# Mutational series of a minibinder against an EthD domain-containing protein

Target, an EthD domain-containing protein: MTILYGTPTDPAAFREYYMQTHVPLARKMTGLTGWNLQWTDGNPDWILVAELYAEDKAAMDAVLASPEGRAASADLDNFVTGGVVFLTGEEEQVALS

Starting binder: SRRRFSVILRERDLEAFLEALEAYADYAEASSVEYRVTPRPGGYVEVDITIEDIDDDEIRYAFINEIIARFGAEIRIYN

Predicted starting complex, target first:
Amino acid sequence: MTILYGTPTDPAAFREYYMQTHVPLARKMTGLTGWNLQWTDGNPDWILVAELYAEDKAAMDAVLASPEGRAASADLDNFVTGGVVFLTGEEEQVALS
Amino acid sequence: SRRRFSVILRERDLEAFLEALEAYADYAEASSVEYRVTPRPGGYVEVDITIEDIDDDEIRYAFINEIIARFGAEIRIYN
């Protein structure tokens, strides 16, 4: 699952809250196999791209339905001011040598 | 309070989505649910939704997470 965070009114406050408060709260979710963050460089529309991985669709659906998954999503209202987009999809790895 | 979000999903899923939206609005005791359906390329639709008088963020995000899981939808939340 990909999460795109719109550029907030206060980028420094967004990053501080995300790393110091949101990440510890969201780490209570179980069933993820990976979680990557890409802080954008100079993009006027998007500040952060988060990638969440699970073994399969059923595992991701279970994380989203869990109390911890719901709490993580609800925490977004505490720091998101530029909007947020959720995208689902199947990961396909490209072999590199 | 007033909450706005948009959902992009396959046109074939629109009827099931609207049924879920109405059930959610009823469960959350919303005073109004308004939506606008706009065609999108590739057999998709965009549903722009405004719901009034919902105050329970846990119920709202439970619904958002359900829609992601059930429809694989692109969801945009406007704050």

All structures and binding outcomes here are computational predictions, not experimental measurements.

## Variant 1

Mutating binder tyrosine 61 to valine, isoleucine 77 to glutamine and asparagine 79 to valine gives far worse predicted binding than the starting parent sequence. In the parent, Tyr61 on helix 2 rests against target Ser73, Ala74 and Asp77 and hydrogen-bonds to Asp77, while Ile77 on strand 4 covers target Val84 and Phe86. Binder Asn79 is peripheral. The variant cannot be placed reliably; lost hydrophobic packing is a plausible cause, but no mutation is isolated.

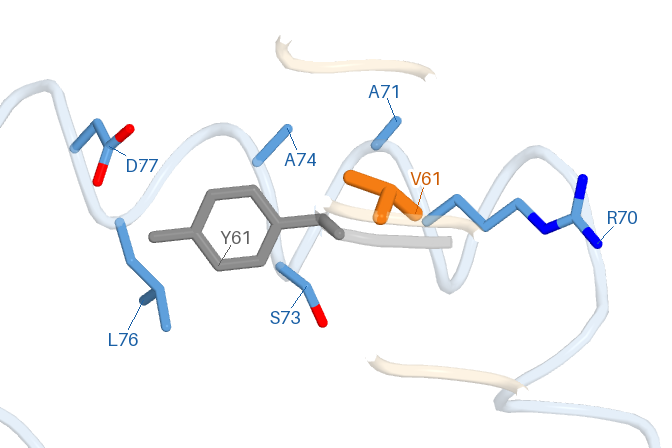
Tyrosine 61 to valine, overlaid on the parent pose near target Ser73, Ala74 and Asp77, with the old side chain gray, the new one orange and target residues blue. Only one of the repeated predictions is pictured each time, with dashes for its possible hydrogen bonds; the discussion ignores those that don't recur across predictions.

## Variant 2

Modeling suggests that, on mutating tyrosine 61 to aspartate, alanine 69 to tyrosine and arginine 76 to tryptophan, the binder loses much of its affinity. No dependable complex emerges. The new aspartate may repel target Asp77, and the large rings may fit poorly beside target Asp61 and Val85.

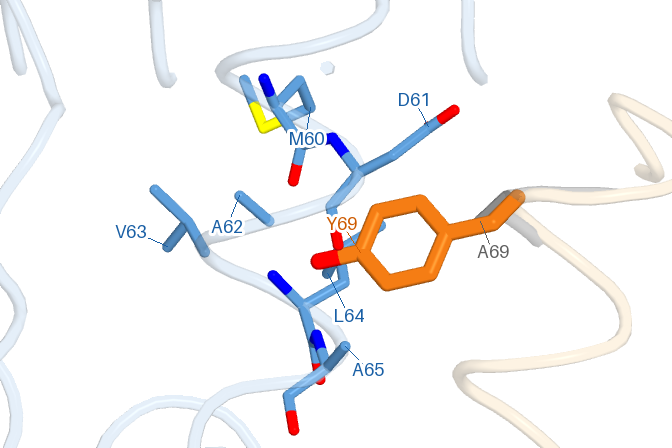
Alanine 69 to tyrosine, overlaid on the parent pose near target Asp61, Leu64 and Ala65.

## Variant 3

Relative to the parent sequence, mutating alanine 69 to isoleucine, glutamate 74 to phenylalanine and asparagine 79 to isoleucine seems to leave predicted complex formation unaffected. Binder Ile69 adds contacts with target Leu64 and Ala65, Phe74 still lies against target Val85 and Leu87, and Ile79 meets the target's Thr81–Gly83 loop. Gains and losses may cancel, and the parent is retained.

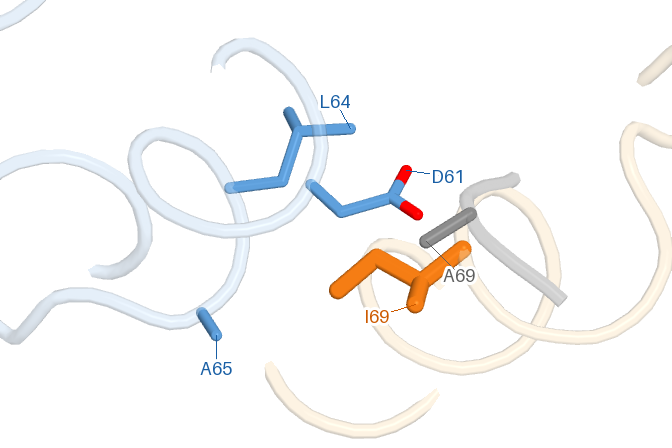
Alanine 69 to isoleucine, with target Asp61, Leu64 and Ala65.

## Variant 4

In silico, mutating glutamate 74 to lysine should lower affinity sharply. Binder Glu74, on strand 4, contacts target Val85 and Leu87, whereas the lysine variant has no reliable placement. The charge reversal may be responsible, although these nonpolar contacts do not show why.

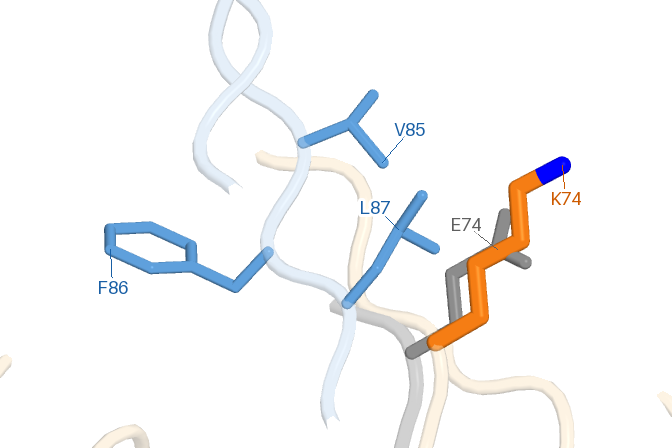
Glutamate 74 to lysine, with target Val85, Phe86 and Leu87.

## Variant 5

Mutating asparagine 65 to isoleucine yields a binder predicted to be about equivalent to the parent sequence, which is kept. This helix 2 position still touches target Leu64 but loses hydrogen bonds to target Ser73 and the backbone of Leu64 and Gly69. Binder Ala62 and Ile68 also lose contacts. Burying a nonpolar side chain may compensate.

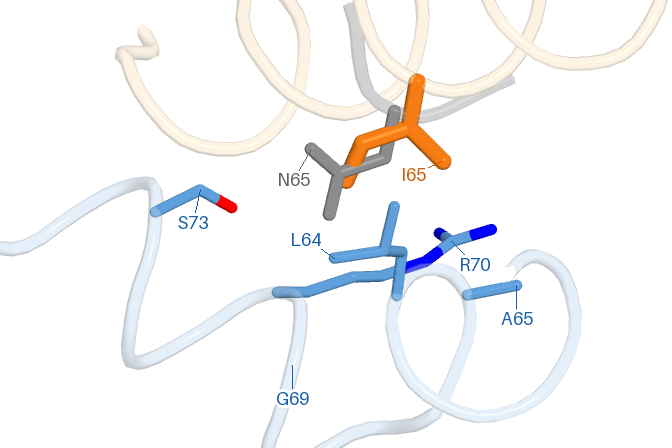
Asparagine 65 to isoleucine, with target Leu64, Gly69 and Ser73.

## Variant 6

Changing glutamate 74 to tyrosine produces a weaker predicted binder. The ring meets target Val85 and Leu87 just as glutamate does, so the contacts leave the decline unexplained.

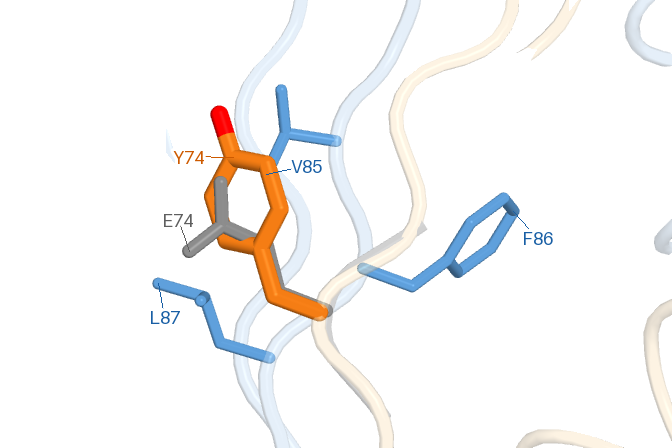
Glutamate 74 to tyrosine, with target Val85, Phe86 and Leu87.

## Variant 7

Against the parent sequence, glutamate 74 to phenylalanine is computed to be far worse. The binder no longer docks convincingly against target Val85 and Leu87. The same mutation is tolerated in variant 3, suggesting that one or both accompanying isoleucines offset its cost there.

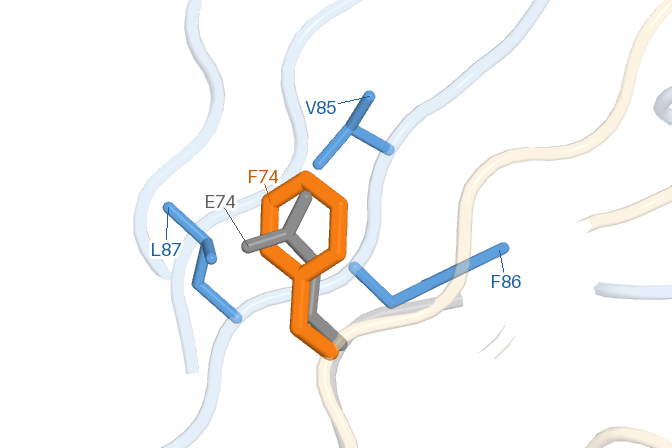
Glutamate 74 to phenylalanine, with target Val85, Phe86 and Leu87.

## Variant 8

Modeling suggests that, on mutating tyrosine 24 to phenylalanine, tyrosine 61 to histidine and isoleucine 75 to valine, the binder gains greatly in affinity. This variant becomes the parent sequence. Binder His61 keeps the tyrosine's contacts and adds a hydrogen bond to the backbone of target Ser73, while binder Asn65 loses its bond to target Gly69. Val75 preserves the binder's backbone pairing with target Phe86, and position 24, on helix 1, makes no persistent target contact. This comparison alone cannot apportion the gain.

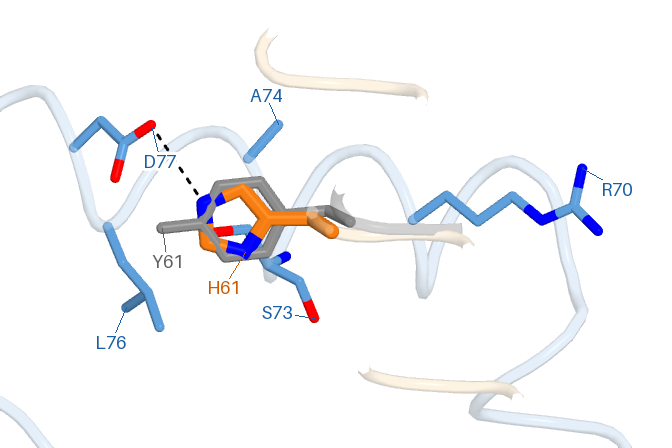
Tyrosine 61 to histidine, with target Ser73, Ala74 and Asp77.

## Variant 9

Relative to the new parent sequence, mutating glutamate 74 to lysine, arginine 76 to lysine and asparagine 79 to histidine seems to strongly disfavor modeled complex formation. In the parent, Glu74 and Arg76 flank target Val85, and Asn79 touches target Thr81 and hydrogen-bonds to the Val80 backbone. No trustworthy pose remains. Given variant 4, Lys74 could suffice to explain this.

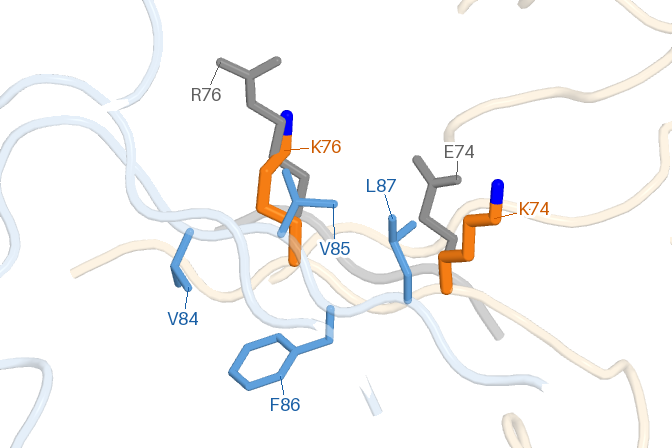
Arginine 76 to lysine and glutamate 74 to lysine, with target Val84 through Leu87.

## Variant 10

In silico, mutating glutamate 74 to leucine should greatly lower affinity. Leucine might seem suited to target Val85 and Leu87, yet the binding mode becomes uncertain. Hydrophobicity alone apparently cannot replace glutamate here.

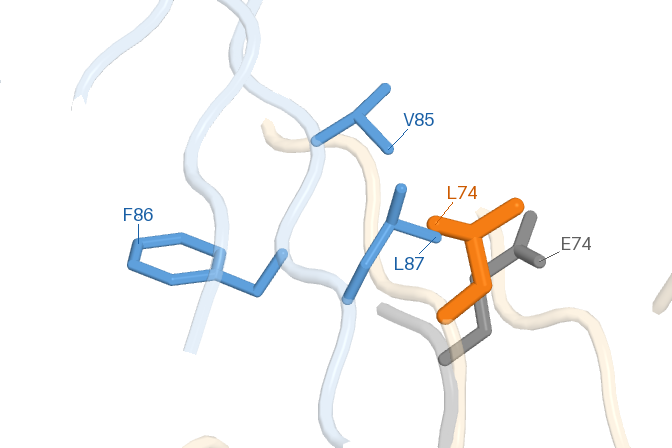
Glutamate 74 to leucine, with target Val85, Phe86 and Leu87.

## Variant 11

Mutating aspartate 53 to glycine gives a binder expected to roughly match the parent sequence. Neither residue at this loop position steadily engages the target, which probably explains the tolerance. The mutation is not carried forward.

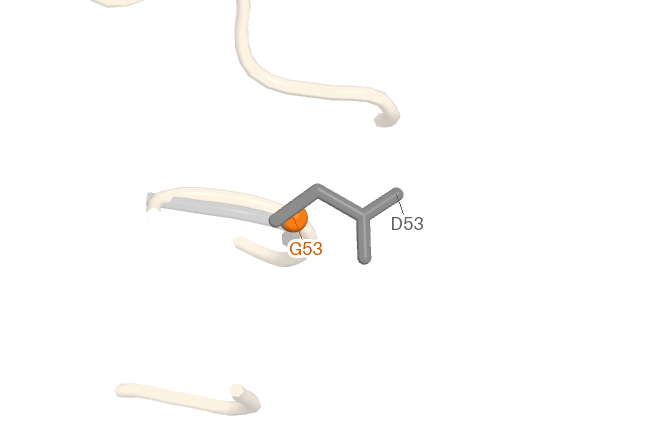
Aspartate 53 to glycine, with no target residue near enough to draw.

## Variant 12

Changing alanine 73 to phenylalanine, valine 75 to tyrosine and asparagine 79 to methionine produces a much weaker predicted binder. Its position on the target is unresolved. Binder Ala73 only grazes target Phe86 and Thr88, and Val75 pairs with the Phe86 backbone, so two rings may crowd the strand pairing. Methionine also cannot reproduce the side-chain hydrogen bond to target Val80.

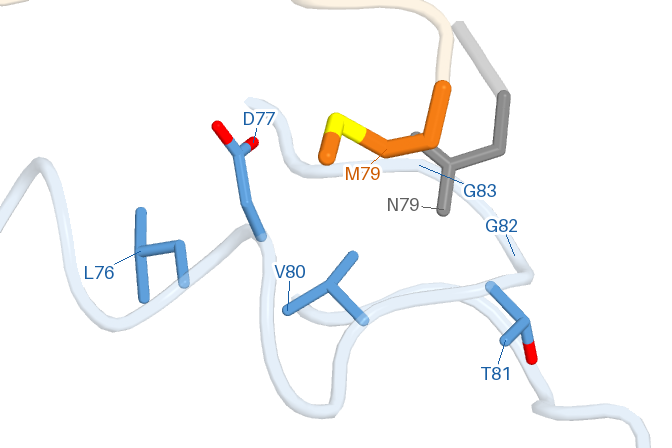
Asparagine 79 to methionine, with target Asp77, Val80 and Thr81.

## Variant 13

Histidine 61 to methionine is computed to be about equivalent to the parent sequence, which is retained. Methionine keeps contact with target Ser73 and Ala74 but forfeits the hydrogen bonds to Ser73 and Asp77. Meanwhile, binder Glu58 reaches target Ala74, and binder Asn65 regains its bond to target Gly69. These adjustments may make the histidine's bonds dispensable.

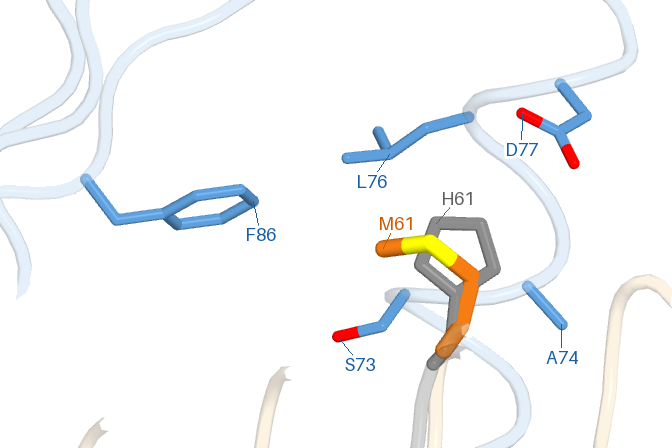
Histidine 61 to methionine, with target Ser73, Ala74 and Asp77.

## Variant 14

Modeling suggests that, on mutating valine 75 to isoleucine, the binder suffers a large loss of affinity. Both residues pair with the backbone of target Phe86, so the contacts offer no explanation; the extra carbon may simply fit poorly. This isolated reversal implicates Val75 in the gain of variant 8.

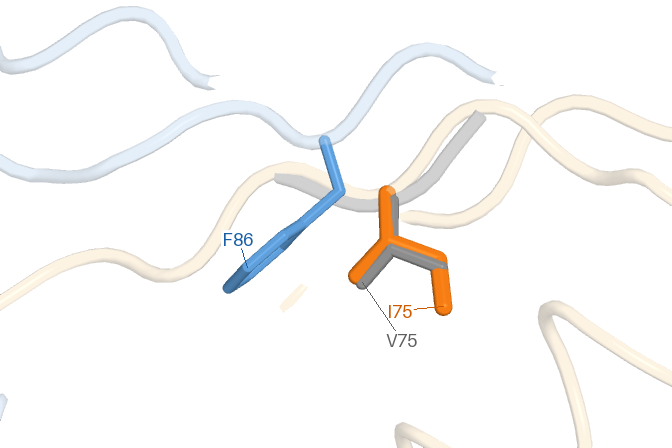
Valine 75 to isoleucine, with target Phe86.

## Variant 15

Relative to the parent sequence, asparagine 65 to aspartate seems to strongly disfavor predicted complex formation. The binder's amide hydrogen-bonds to target Ser73 and the Leu64 backbone, whereas the variant finds no credible pose. Because isoleucine is tolerated without these bonds in variant 5, burying a negative charge is the likelier problem.

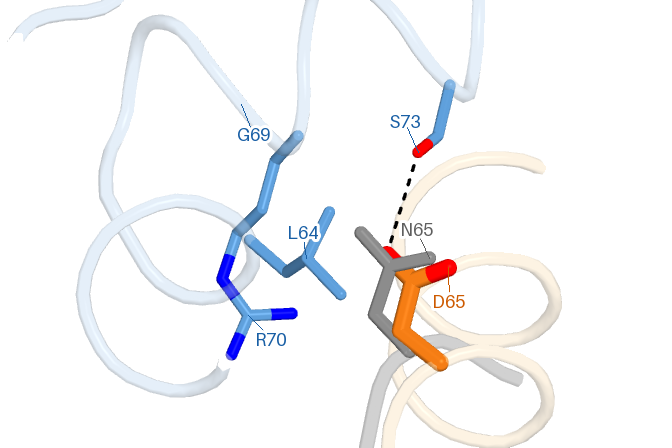
Asparagine 65 to aspartate, with target Leu64, Gly69 and Ser73.

## Variant 16

In silico, mutating isoleucine 54 to valine should raise affinity, and this variant becomes the parent sequence. Neither side chain in this binder loop makes lasting contact with the target. The contacts therefore do not explain the gain, which may arise within the binder's own fold.

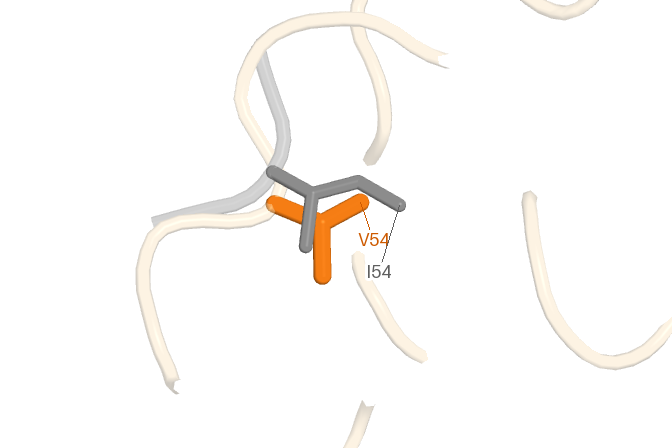
Isoleucine 54 to valine, with no target residue near enough to draw.

## Variant 17

Mutating arginine 76 to phenylalanine makes a far poorer predicted binder than the parent sequence. The ring keeps contact with target Val85 and adds Gly83, but binder Asn79 loses its packing against target Thr81. That loss, or removal of the charge, may outweigh the added contact.

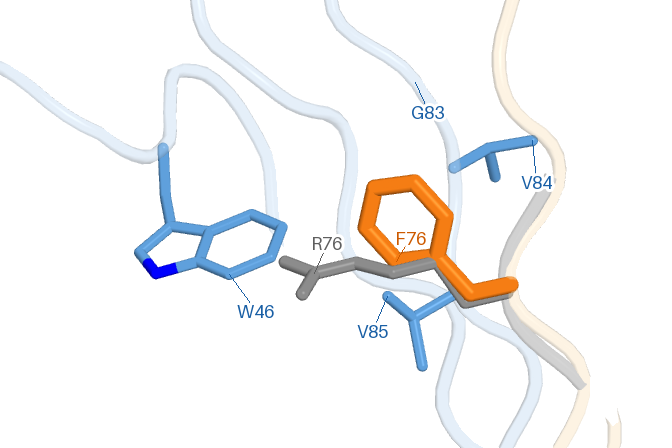
Arginine 76 to phenylalanine, with target Trp46, Gly83, Val84 and Val85.

## Variant 18

Changing alanine 62 to glutamine leaves a much weaker binder in the model. Both residues lie against target Arg70, so the contacts give no clear cause. There may be too little room between the helices for the longer side chain.

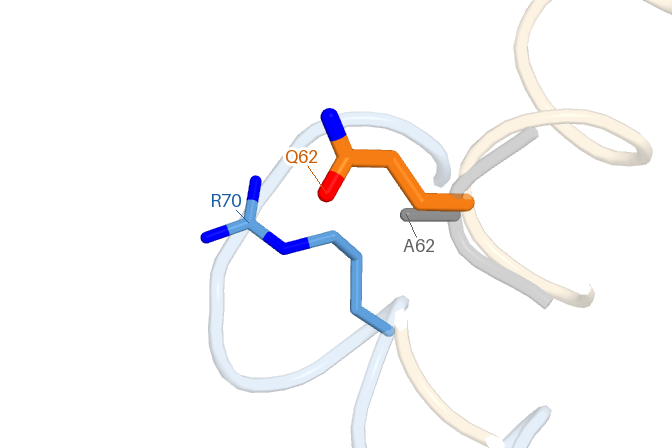
Alanine 62 to glutamine, with target Arg70.

## Variant 19

Aspartate 57 to alanine is computed to bind better than the parent sequence and is carried forward. Binder Asp57, on helix 2, sits close to the similarly charged target Asp77. Alanine still touches that residue and also reaches target Ala74, as binder Glu58 now does, although binder His61 loses its packing against Asp77. Relief of charge repulsion is the likely benefit.

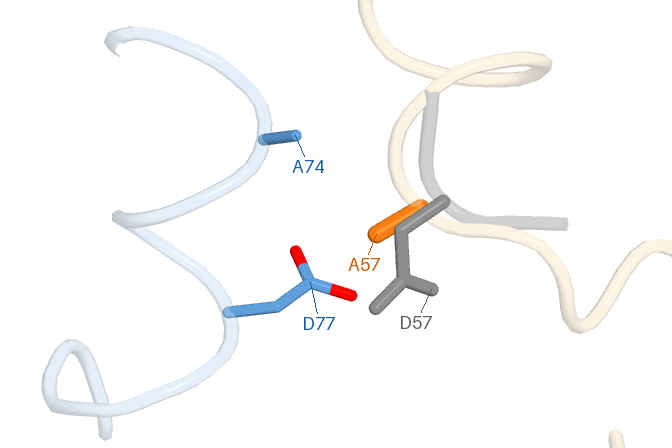
Aspartate 57 to alanine, with target Ala74 and Asp77.

## Final design and target preferences

Variant 19 is the best design and is predicted to bind far better than the start. It carries tyrosine 24 to phenylalanine, isoleucine 54 to valine, aspartate 57 to alanine, tyrosine 61 to histidine and isoleucine 75 to valine.

Final binder: SRRRFSVILRERDLEAFLEALEAFADYAEASSVEYRVTPRPGGYVEVDITIEDVDDAEIRHAFINEIIARFGAEVRIYN

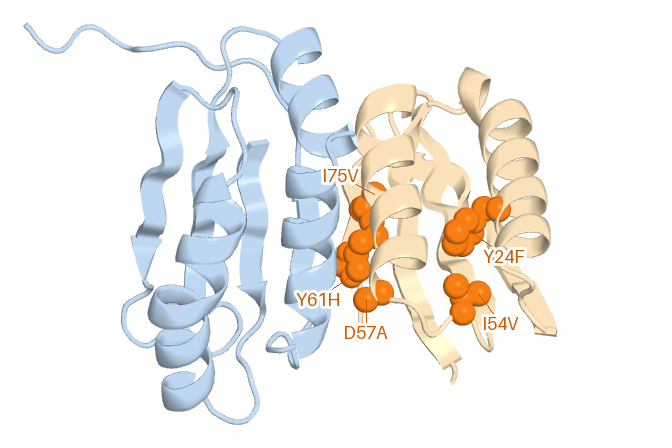
The final complex, with the target pale blue, the binder pale orange and side chains that differ from the start as orange spheres.

The predictions favor a binder that sets helix 2 against the target's helical surface and pairs strand 4 with the target's Val84–Leu87 strand. Target Asp77 forms salt bridges with binder Arg3 and Arg60, and alanine is preferred to aspartate at nearby binder position 57. Further along the binder helix, the models favor histidine or methionine at 61, a small alanine at 62, and an uncharged asparagine or isoleucine at 65. Nonpolar Ile68 spans target Leu64 and Phe86.

On the binder strand, Val75 and Ile77 form backbone hydrogen bonds with target Phe86 and Val84, respectively. The long, charged Glu74 and Arg76 are favored despite their nonpolar partners, and valine is preferred to isoleucine at position 54, outside the interface. The predictions argue against aspartate at binder positions 57 and 65, added bulk at 62 and 75, an aromatic ring at 76, and replacing Glu74 on its own.